Biochemist: The target is an Enterobacterales protein annotated as ligand-binding protein SH3, possibly just one domain of it.

Target sequence: MAWCKAVLSPASVTHDYTSAYPDPIAVSKGERVLISHCDLQWRGWVWVTLASGKSGWAPQQLFSALSSHEGLCREDYCAHELTVRTGETLTILNALNGWYYAQKADGERGWLPQECATLL

Starting minibinder, 93 residues: QFSTDPEELFEVVGPSIEERLSSDDLAEQAERAARIMENTLGRYFSEETAAAIRALKESIASRDPEAAAREARRIFRRARADFLEERERRRQQ

Predicted complex (target, then binder):
């Protein structure tokens, strides 16, 4: 992902994290979205709504602006979050806006807060 | 780059809703309109408007599609009016 910092490092989970969104959005390159507000806790995450009406959090860097509330998706994105347990080892792929995009031992990929893992 | 101004958001969402409700597949488009309103504007809804959205979503399959579209339009207009009234109240303080 060209718009986030590449990390490529093993990490150990230091705090349990449970996914907050069991049905994450996926946004395709070239898709237009409505952007309604920013996350109060996590700077750089915006709430987007797809043409289907489905919605979720996405990094604002993913979008080029069509207007103040409309974005054009620059690359394929999935909002899937990992559920992880303390002591688990992950491979961190990218870091962005206070989150890691990581891979579990079983190959599952997704987001988790950076505060939940320590780079090894 | 992106705005958090809710008045601007109402002005963007309104035409989007109207375009959908002027197309075919009114039952599907009314459901999508309700979901879009809820997910973009829901934090500005009164409790009454939030209940109306939930009721519309729950009844989509059993409603006349034209009635569902009319209800979706009514909900948007009420939500916008409530928002503007609240802004006017705050402006006078």
């Amino acid at each position: 992902m060209a718009w986030c910092k590449a990390v490529l490092s093993p990490a150990s989970v230091t705090h349990d994290y449970t996914s907050a969104y069991p049905d994450p959005i996926a946004v395709s390159k070239g898709e237009r979205v409505l952007i309604s507000h920013c996350d109060l806790q996590w700077r750089g995450w915006v709430w987007v709504t797809l043409a289907s009406g489905k919605s979720g959090w996405a990094p604002q860097q993913l979008f080029s602006a069509l207007s103040s509330h409309e974005g054009l998706c620059r690359e394929d994105y999935c909002a899937h979050e990992l559920t992880v347990r303390t002591g688990e080892t992950l491979t961190i792929l990218n870091a962005l806006n206070g989150w890691y995009y990581a891979q579990k031992a079983d190959g599952e990929r997704g987001w988790l807060p950076q505060e939940c893992a320590t780079l090894l | 780059q992106f705005s958090t101004d809710p008045e601007e958001l109402f002005e963007v969402v309104g035409p989007s809703i109207e375009e959908r409700l002027s197309s075919d597949d009114l039952a599907e488009q009314a459901e999508r309109a309700a979901r879009i309103m809820e997910n973009t504007l829901g934090r500005y809804f009164s409790e009454e408007t939030a209940a109306a959205i939930r009721a519309l979503k729950e009844s989509i399959a059993s409603r006349d599609p034209e009635a569902a579209a009319r209800e979706a339009r009514r909900i948007f207009r009420r939500a916008r009016a409530d928002f503007l009234e609240e802004r006017e109240r705050r402006r006078q303080q």

Where is the site?

Structural biologist: It spans target strands carrying Leu34, Ile35, Ser36, Thr49 and Phe63, and loops around Ala51 and His69. Every structure and binding outcome here is a computed prediction rather than a measurement.

Biochemist: In the binder, do phenylalanine 2 to leucine, leucine 9 to alanine, arginine 32 to proline and arginine 35 to alanine weaken or strengthen the grip?

Structural biologist: They weaken the predicted grip greatly, leaving no reliable pose. Binder Phe2 normally rests against target Ile35 and Phe63, and binder Leu9 against target His69. Smaller side chains probably underfill these spots, and proline may disrupt helix 2.

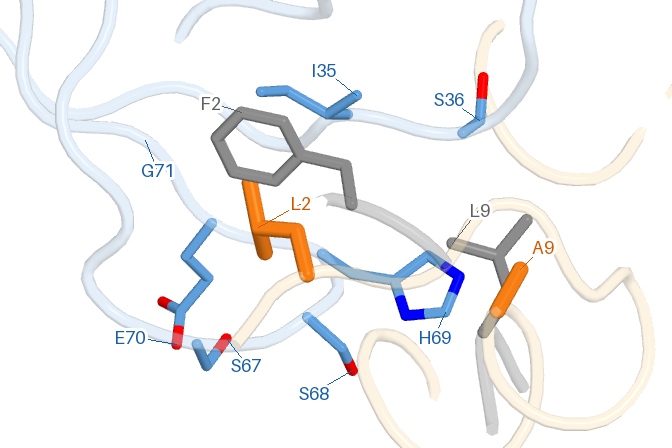
Phenylalanine 2 to leucine and leucine 9 to alanine, overlaid on the earlier pose, with old side chains gray, new ones orange and target residues, including Ile35 and His69, blue. The close-ups each come from a single predicted structure, whose polar contacts are dashed; the discussion ignores those that don't recur across predictions.

Biochemist: Will the target be bound less tightly after proline 15 to arginine, arginine 32 to alanine and arginine 43 to proline?

Structural biologist: No, about equally tightly in the model, so the start remains the working design. Binder Ala32 only grazes target Ser52, and binder Pro43 loses the hydrogen bond to target His37. Both original arginines look dispensable.

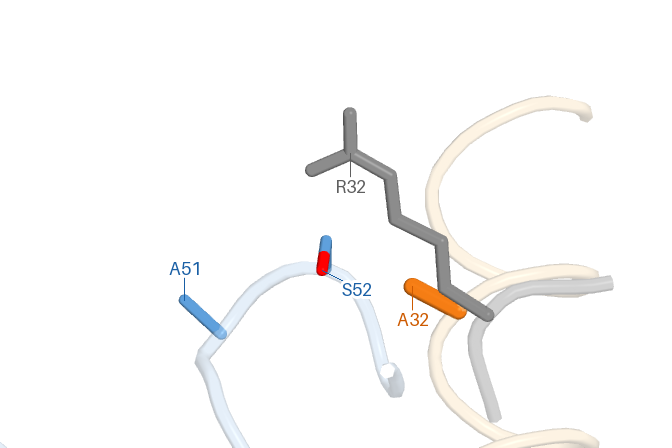
Arginine 32 to alanine, beside target Ala51 and Ser52.

Biochemist: With arginine 20 to methionine, arginine 32 to histidine and arginine 35 to leucine, does it hold on as well?

Structural biologist: No, far less well by prediction, with no dependable placement. Methionine cannot reproduce binder Arg20's hydrogen bond to the target Ala51 backbone, which may contribute.

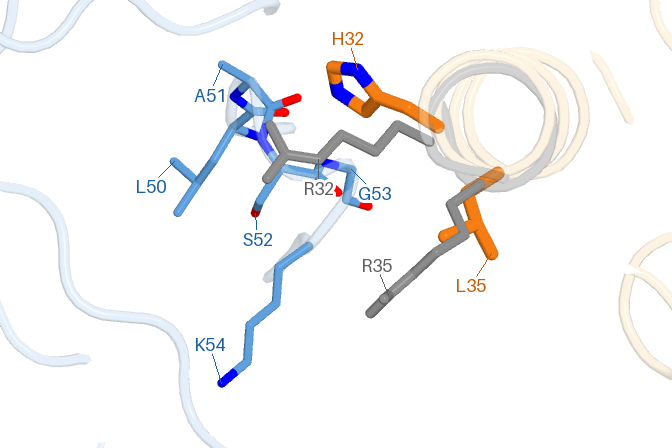
Arginine 32 to histidine and arginine 35 to leucine, overlaid on the earlier pose near target Ser52 and Gly53.

Biochemist: Is binding lost with serine 16 to valine, arginine 77 to glutamate and glutamate 85 to arginine?

Structural biologist: No, predicted binding improves, and this becomes the working design. Binder Val16 meets target Leu34, where serine had no steady contact. That hydrophobic pairing plausibly helps, though the other mutations could contribute without touching the target.

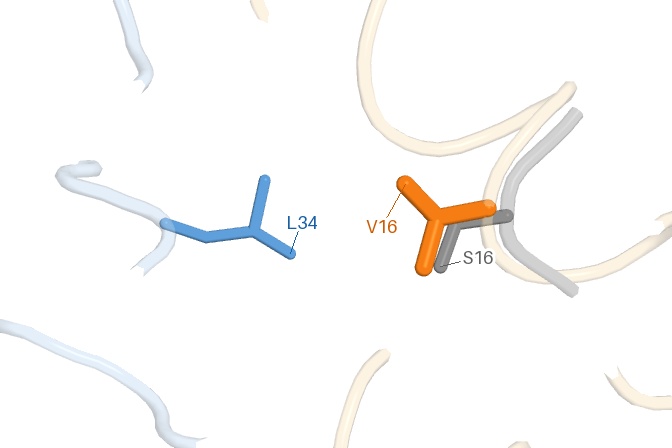
Serine 16 to valine, beside target Leu34.

Biochemist: Would glutamine 1 to phenylalanine, phenylalanine 2 to tyrosine and arginine 35 to tryptophan be a step backward?

Structural biologist: Yes, modelled binding worsens sharply, and the pose becomes uncertain. In the working design, Arg35 hydrogen-bonds to the target Ser52 backbone, and a bulky ring may suit that loop poorly.

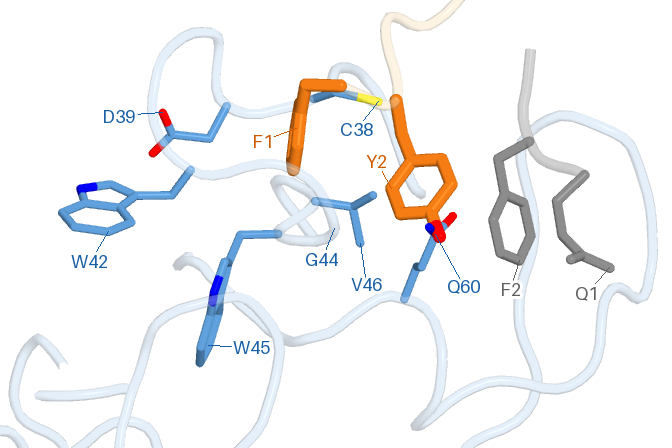
Glutamine 1 to phenylalanine and phenylalanine 2 to tyrosine, overlaid on the earlier pose near target Cys38 and Gln60.

Biochemist: Do arginine 20 to methionine, arginine 35 to asparagine and arginine 43 to lysine loosen or tighten the grip?

Structural biologist: They loosen it, the prediction says. The arginines' hydrogen bonds to target Ala51, Ser52 and His37 disappear, perhaps because the replacements lack their reach. Binder Val16 also leaves target Leu34.

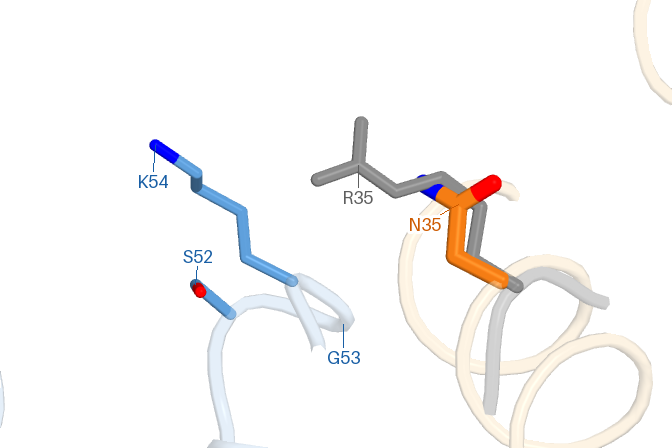
Arginine 35 to asparagine, beside target Ser52 and Gly53.

Biochemist: Is the target held less tightly after threonine 4 to serine, isoleucine 36 to glutamate and arginine 43 to proline?

Structural biologist: Yes, far less tightly in the model, without a trustworthy pose. Binder Ile36 skims target Leu34 and Thr49, where a partly buried charge could be costly. Binder Pro43, tolerated earlier, is less suspect.

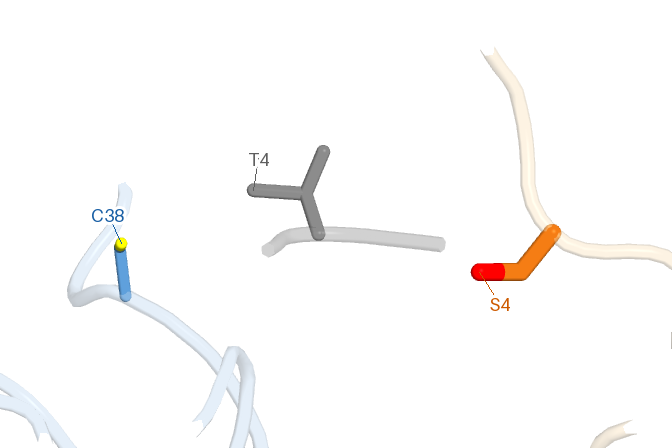
Threonine 4 to serine, overlaid on the earlier pose near target Cys38.

Biochemist: Does it hold on as well with serine 3 to asparagine, arginine 32 to aspartate and threonine 40 to valine?

Structural biologist: No, the computed hold is much poorer and the placement unclear. Binder Thr40 lies against target Leu34, Ser36 and Thr49. Valine keeps its shape but lacks the hydroxyl, which may matter on this partly polar patch.

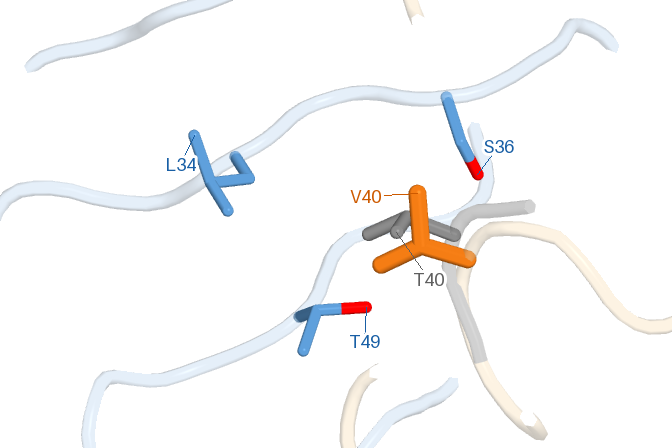
Threonine 40 to valine, beside target Leu34, Ser36 and Thr49.

Biochemist: Is binding lost with glutamate 8 to glutamine, arginine 20 to alanine, arginine 35 to valine and arginine 43 to tyrosine?

Structural biologist: Yes, predicted binding declines steeply. Binder Gln8 gains a hydrogen bond to target Ser68, but that apparently cannot offset losing those to target Ala51, Ser52 and His37.

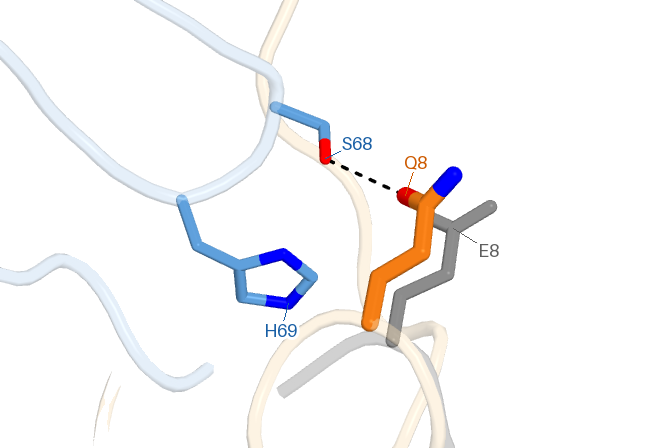
Glutamate 8 to glutamine, beside target Ser68 and His69.

Biochemist: Would threonine 4 to asparagine, isoleucine 53 to leucine and aspartate 82 to alanine set the binder back?

Structural biologist: No, they are a predicted step forward and join the working design. Where threonine simply touched target Cys38, asparagine hydrogen-bonds to its backbone and also meets target His37. That may outweigh binder Arg43 losing its bond to that histidine. The other mutated positions make no steady target contact.

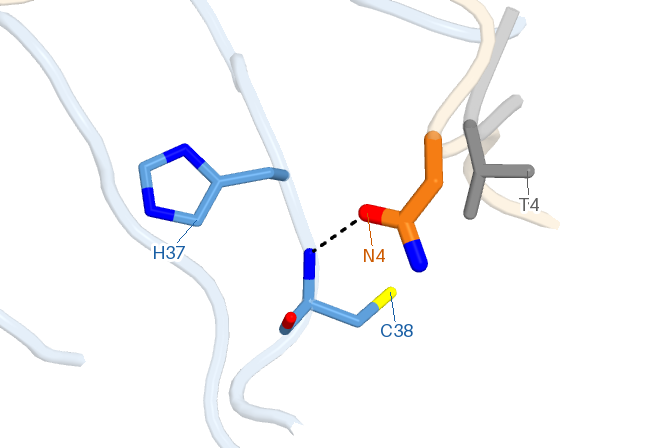
Threonine 4 to asparagine, beside target His37 and Cys38.

Biochemist: Do arginine 20 to methionine, arginine 35 to histidine and isoleucine 36 to glycine weaken or strengthen the grip?

Structural biologist: They weaken it severely in the model, and no clear pose emerges. The bond to target Ala51 is presumably lost, and glycine may destabilize helix 2.

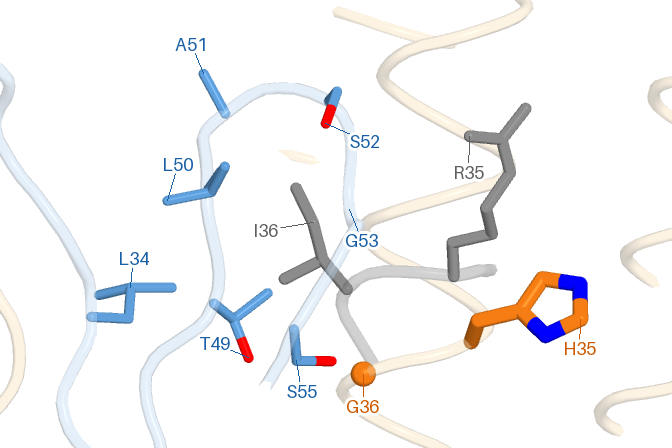
Arginine 35 to histidine and isoleucine 36 to glycine, overlaid on the earlier pose near target Thr49 and Gly53.

Biochemist: Will binding be looser after glutamate 8 to tyrosine, leucine 9 to phenylalanine, valine 12 to leucine and asparagine 39 to arginine?

Structural biologist: Yes, much looser by prediction, with the pose unresolved. Binder Asn39 hydrogen-bonds with target Trp47, Gly53 and Ser55, an arrangement arginine probably cannot fit. The other, larger replacements may crowd target His69.

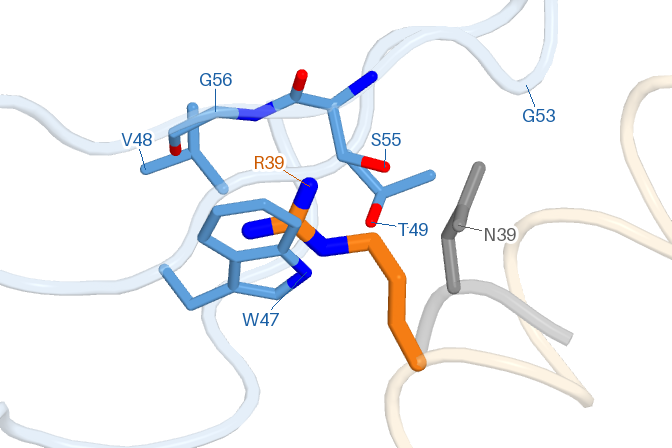
Asparagine 39 to arginine, overlaid on the earlier pose near target Trp47, Gly53 and Ser55.

Biochemist: Does the hold survive phenylalanine 2 to histidine, aspartate 5 to proline and isoleucine 36 to leucine?

Structural biologist: No, the expected hold is far weaker, with no convincing placement. Histidine is rather polar for target Ile35 and Phe63, and proline could disturb binder Asp5's backbone hydrogen bond to target His69.

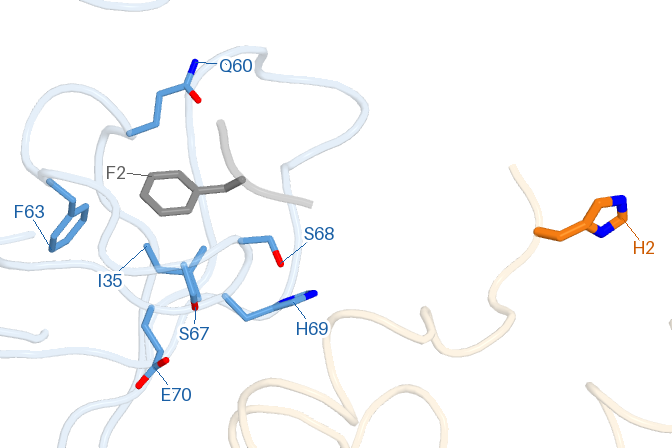
Phenylalanine 2 to histidine, overlaid on the earlier pose near target Ile35 and Phe63.

Biochemist: Is binding lost with glutamine 1 to methionine, glutamate 8 to aspartate, arginine 32 to glutamate and arginine 35 to tyrosine?

Structural biologist: Yes, computed binding falls sharply. Aspartate may be too short to keep binder Glu8's hydrogen bond to target Ser68, but without a reliable pose the cause stays open.

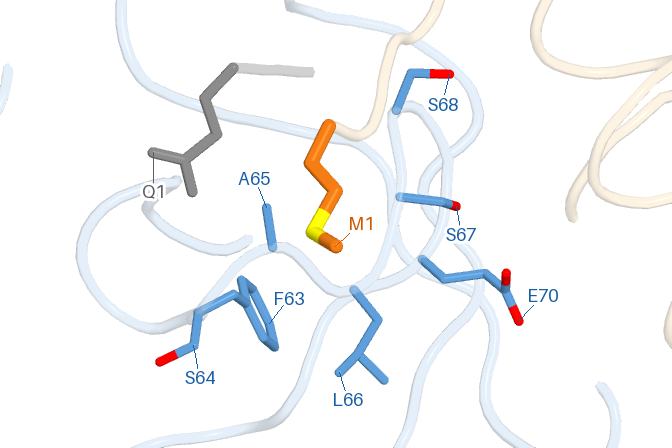
Glutamine 1 to methionine, overlaid on the earlier pose near target Ala65.

Biochemist: Would leucine 9 to valine, isoleucine 36 to phenylalanine and arginine 43 to threonine be a step backward?

Structural biologist: Yes, a large predicted one, and the pose is doubtful. Valine may fall short of target His69, while phenylalanine may crowd target Thr49.

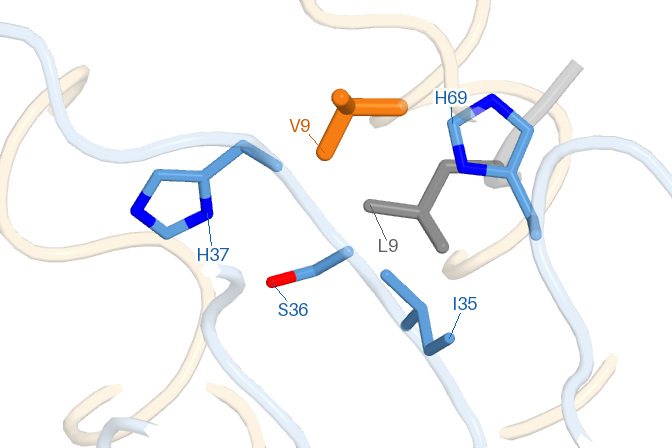
Leucine 9 to valine, beside target Ser36 and His69.

Biochemist: Do leucine 9 to phenylalanine, arginine 32 to serine and arginine 43 to lysine loosen or tighten the grip?

Structural biologist: They loosen the modelled grip greatly, leaving no settled pose. Since binder positions 32 and 43 tolerate some change, I suspect the ring fits badly against target Ser36 and His69.

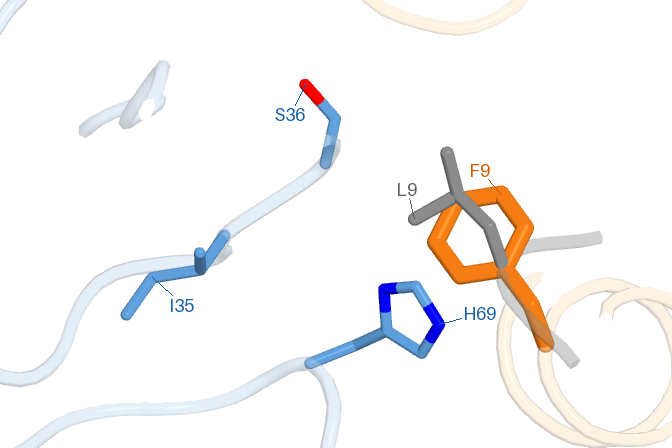
Leucine 9 to phenylalanine, overlaid on the earlier pose near target Ser36 and His69.

Biochemist: Will the target be bound less tightly after phenylalanine 2 to tyrosine, arginine 32 to isoleucine and threonine 40 to glutamate?

Structural biologist: Yes, far less tightly by prediction. Binder Tyr2 loses contact with target Gln60 and Phe63, and binder Ser3 loses its backbone pairing with target Ser68. New hydrogen bonds from binder Glu40 to target Ser36 and Thr49 apparently cannot compensate.

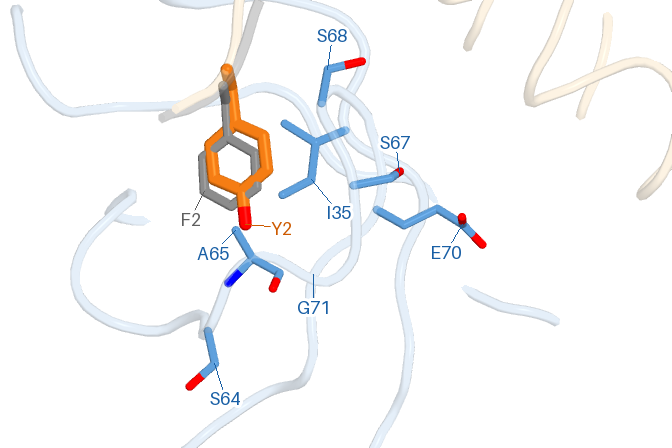
Phenylalanine 2 to tyrosine, beside target Ile35, Ala65 and Ser68.

Biochemist: Does it hold on as well with asparagine 4 to alanine, leucine 9 to valine and leucine 26 to proline?

Structural biologist: No, less well in the model. Binder Ala4 loses the bond to target Cys38, and binder Val9 no longer reaches target His69. The proline makes no steady target contact but may strain helix 2.

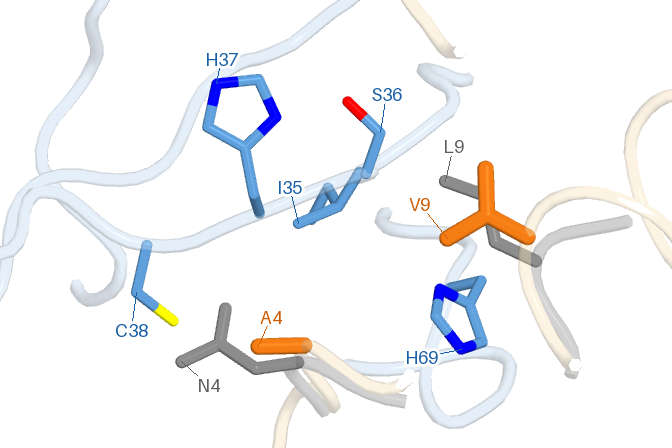
Asparagine 4 to alanine and leucine 9 to valine, beside target Cys38 and His69.

Biochemist: Is binding lost with glycine 14 to alanine, serine 22 to arginine, arginine 32 to alanine and phenylalanine 76 to leucine?

Structural biologist: No, predicted binding improves, and all four are kept. The contacts don't explain it: binder Ala32 merely brushes target Ser52, where arginine rested, and the others have no steady target contact.

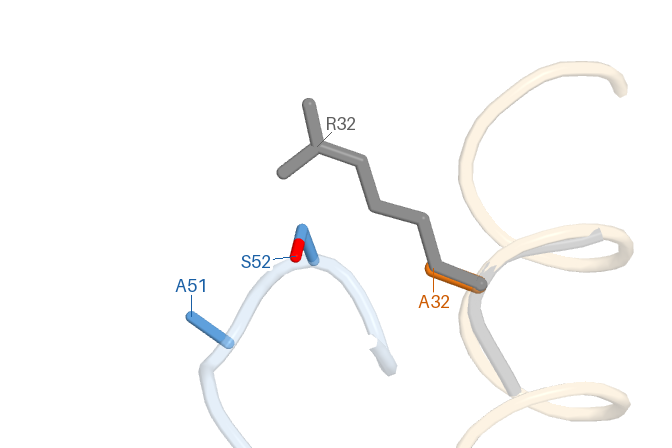
Arginine 32 to alanine, beside target Ala51 and Ser52.

Biochemist: Which design is best overall?

Structural biologist: This one, combining the mutations of the fourth, tenth and nineteenth trials. Its interface is confidently modelled, and its predicted binding is far better than the start's.

Final sequence: QFSNDPEELFEVVAPVIEERLRSDDLAEQAEAAARIMENTLGRYFSEETAAALRALKESIASRDPEAAAREARRILERARAAFLRERERRRQQ

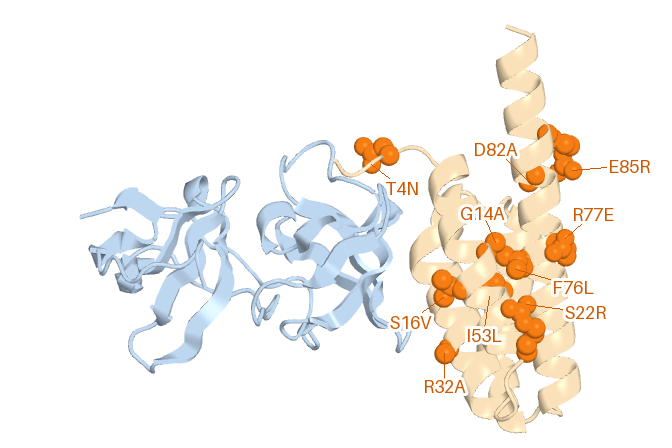
The final complex, with the target pale blue, the binder pale orange and side chains that differ from the start as orange spheres.

Biochemist: What does this target want from a binder?

Structural biologist: The predictions favor an N-terminal loop with Phe2 against target Ile35 and Phe63, backbone hydrogen bonds to target Ser68 and His69, and binder Asn4 bonding to target Cys38. On binder helix 1, they favor aliphatic Leu9, Val12 and Val16, flanked by hydrogen-bonding Glu8 and Arg20. On binder helix 2, they favor long, polar Arg35, hydrophobic Ile36, and compact, polar Asn39 and Thr40, while positions 32 and 43 are more forgiving.

They disfavor polar rings at position 2, resizing Leu9, and replacing Arg20, Arg35 or Ile36. Every trial combines several mutations, so each preference remains an inference.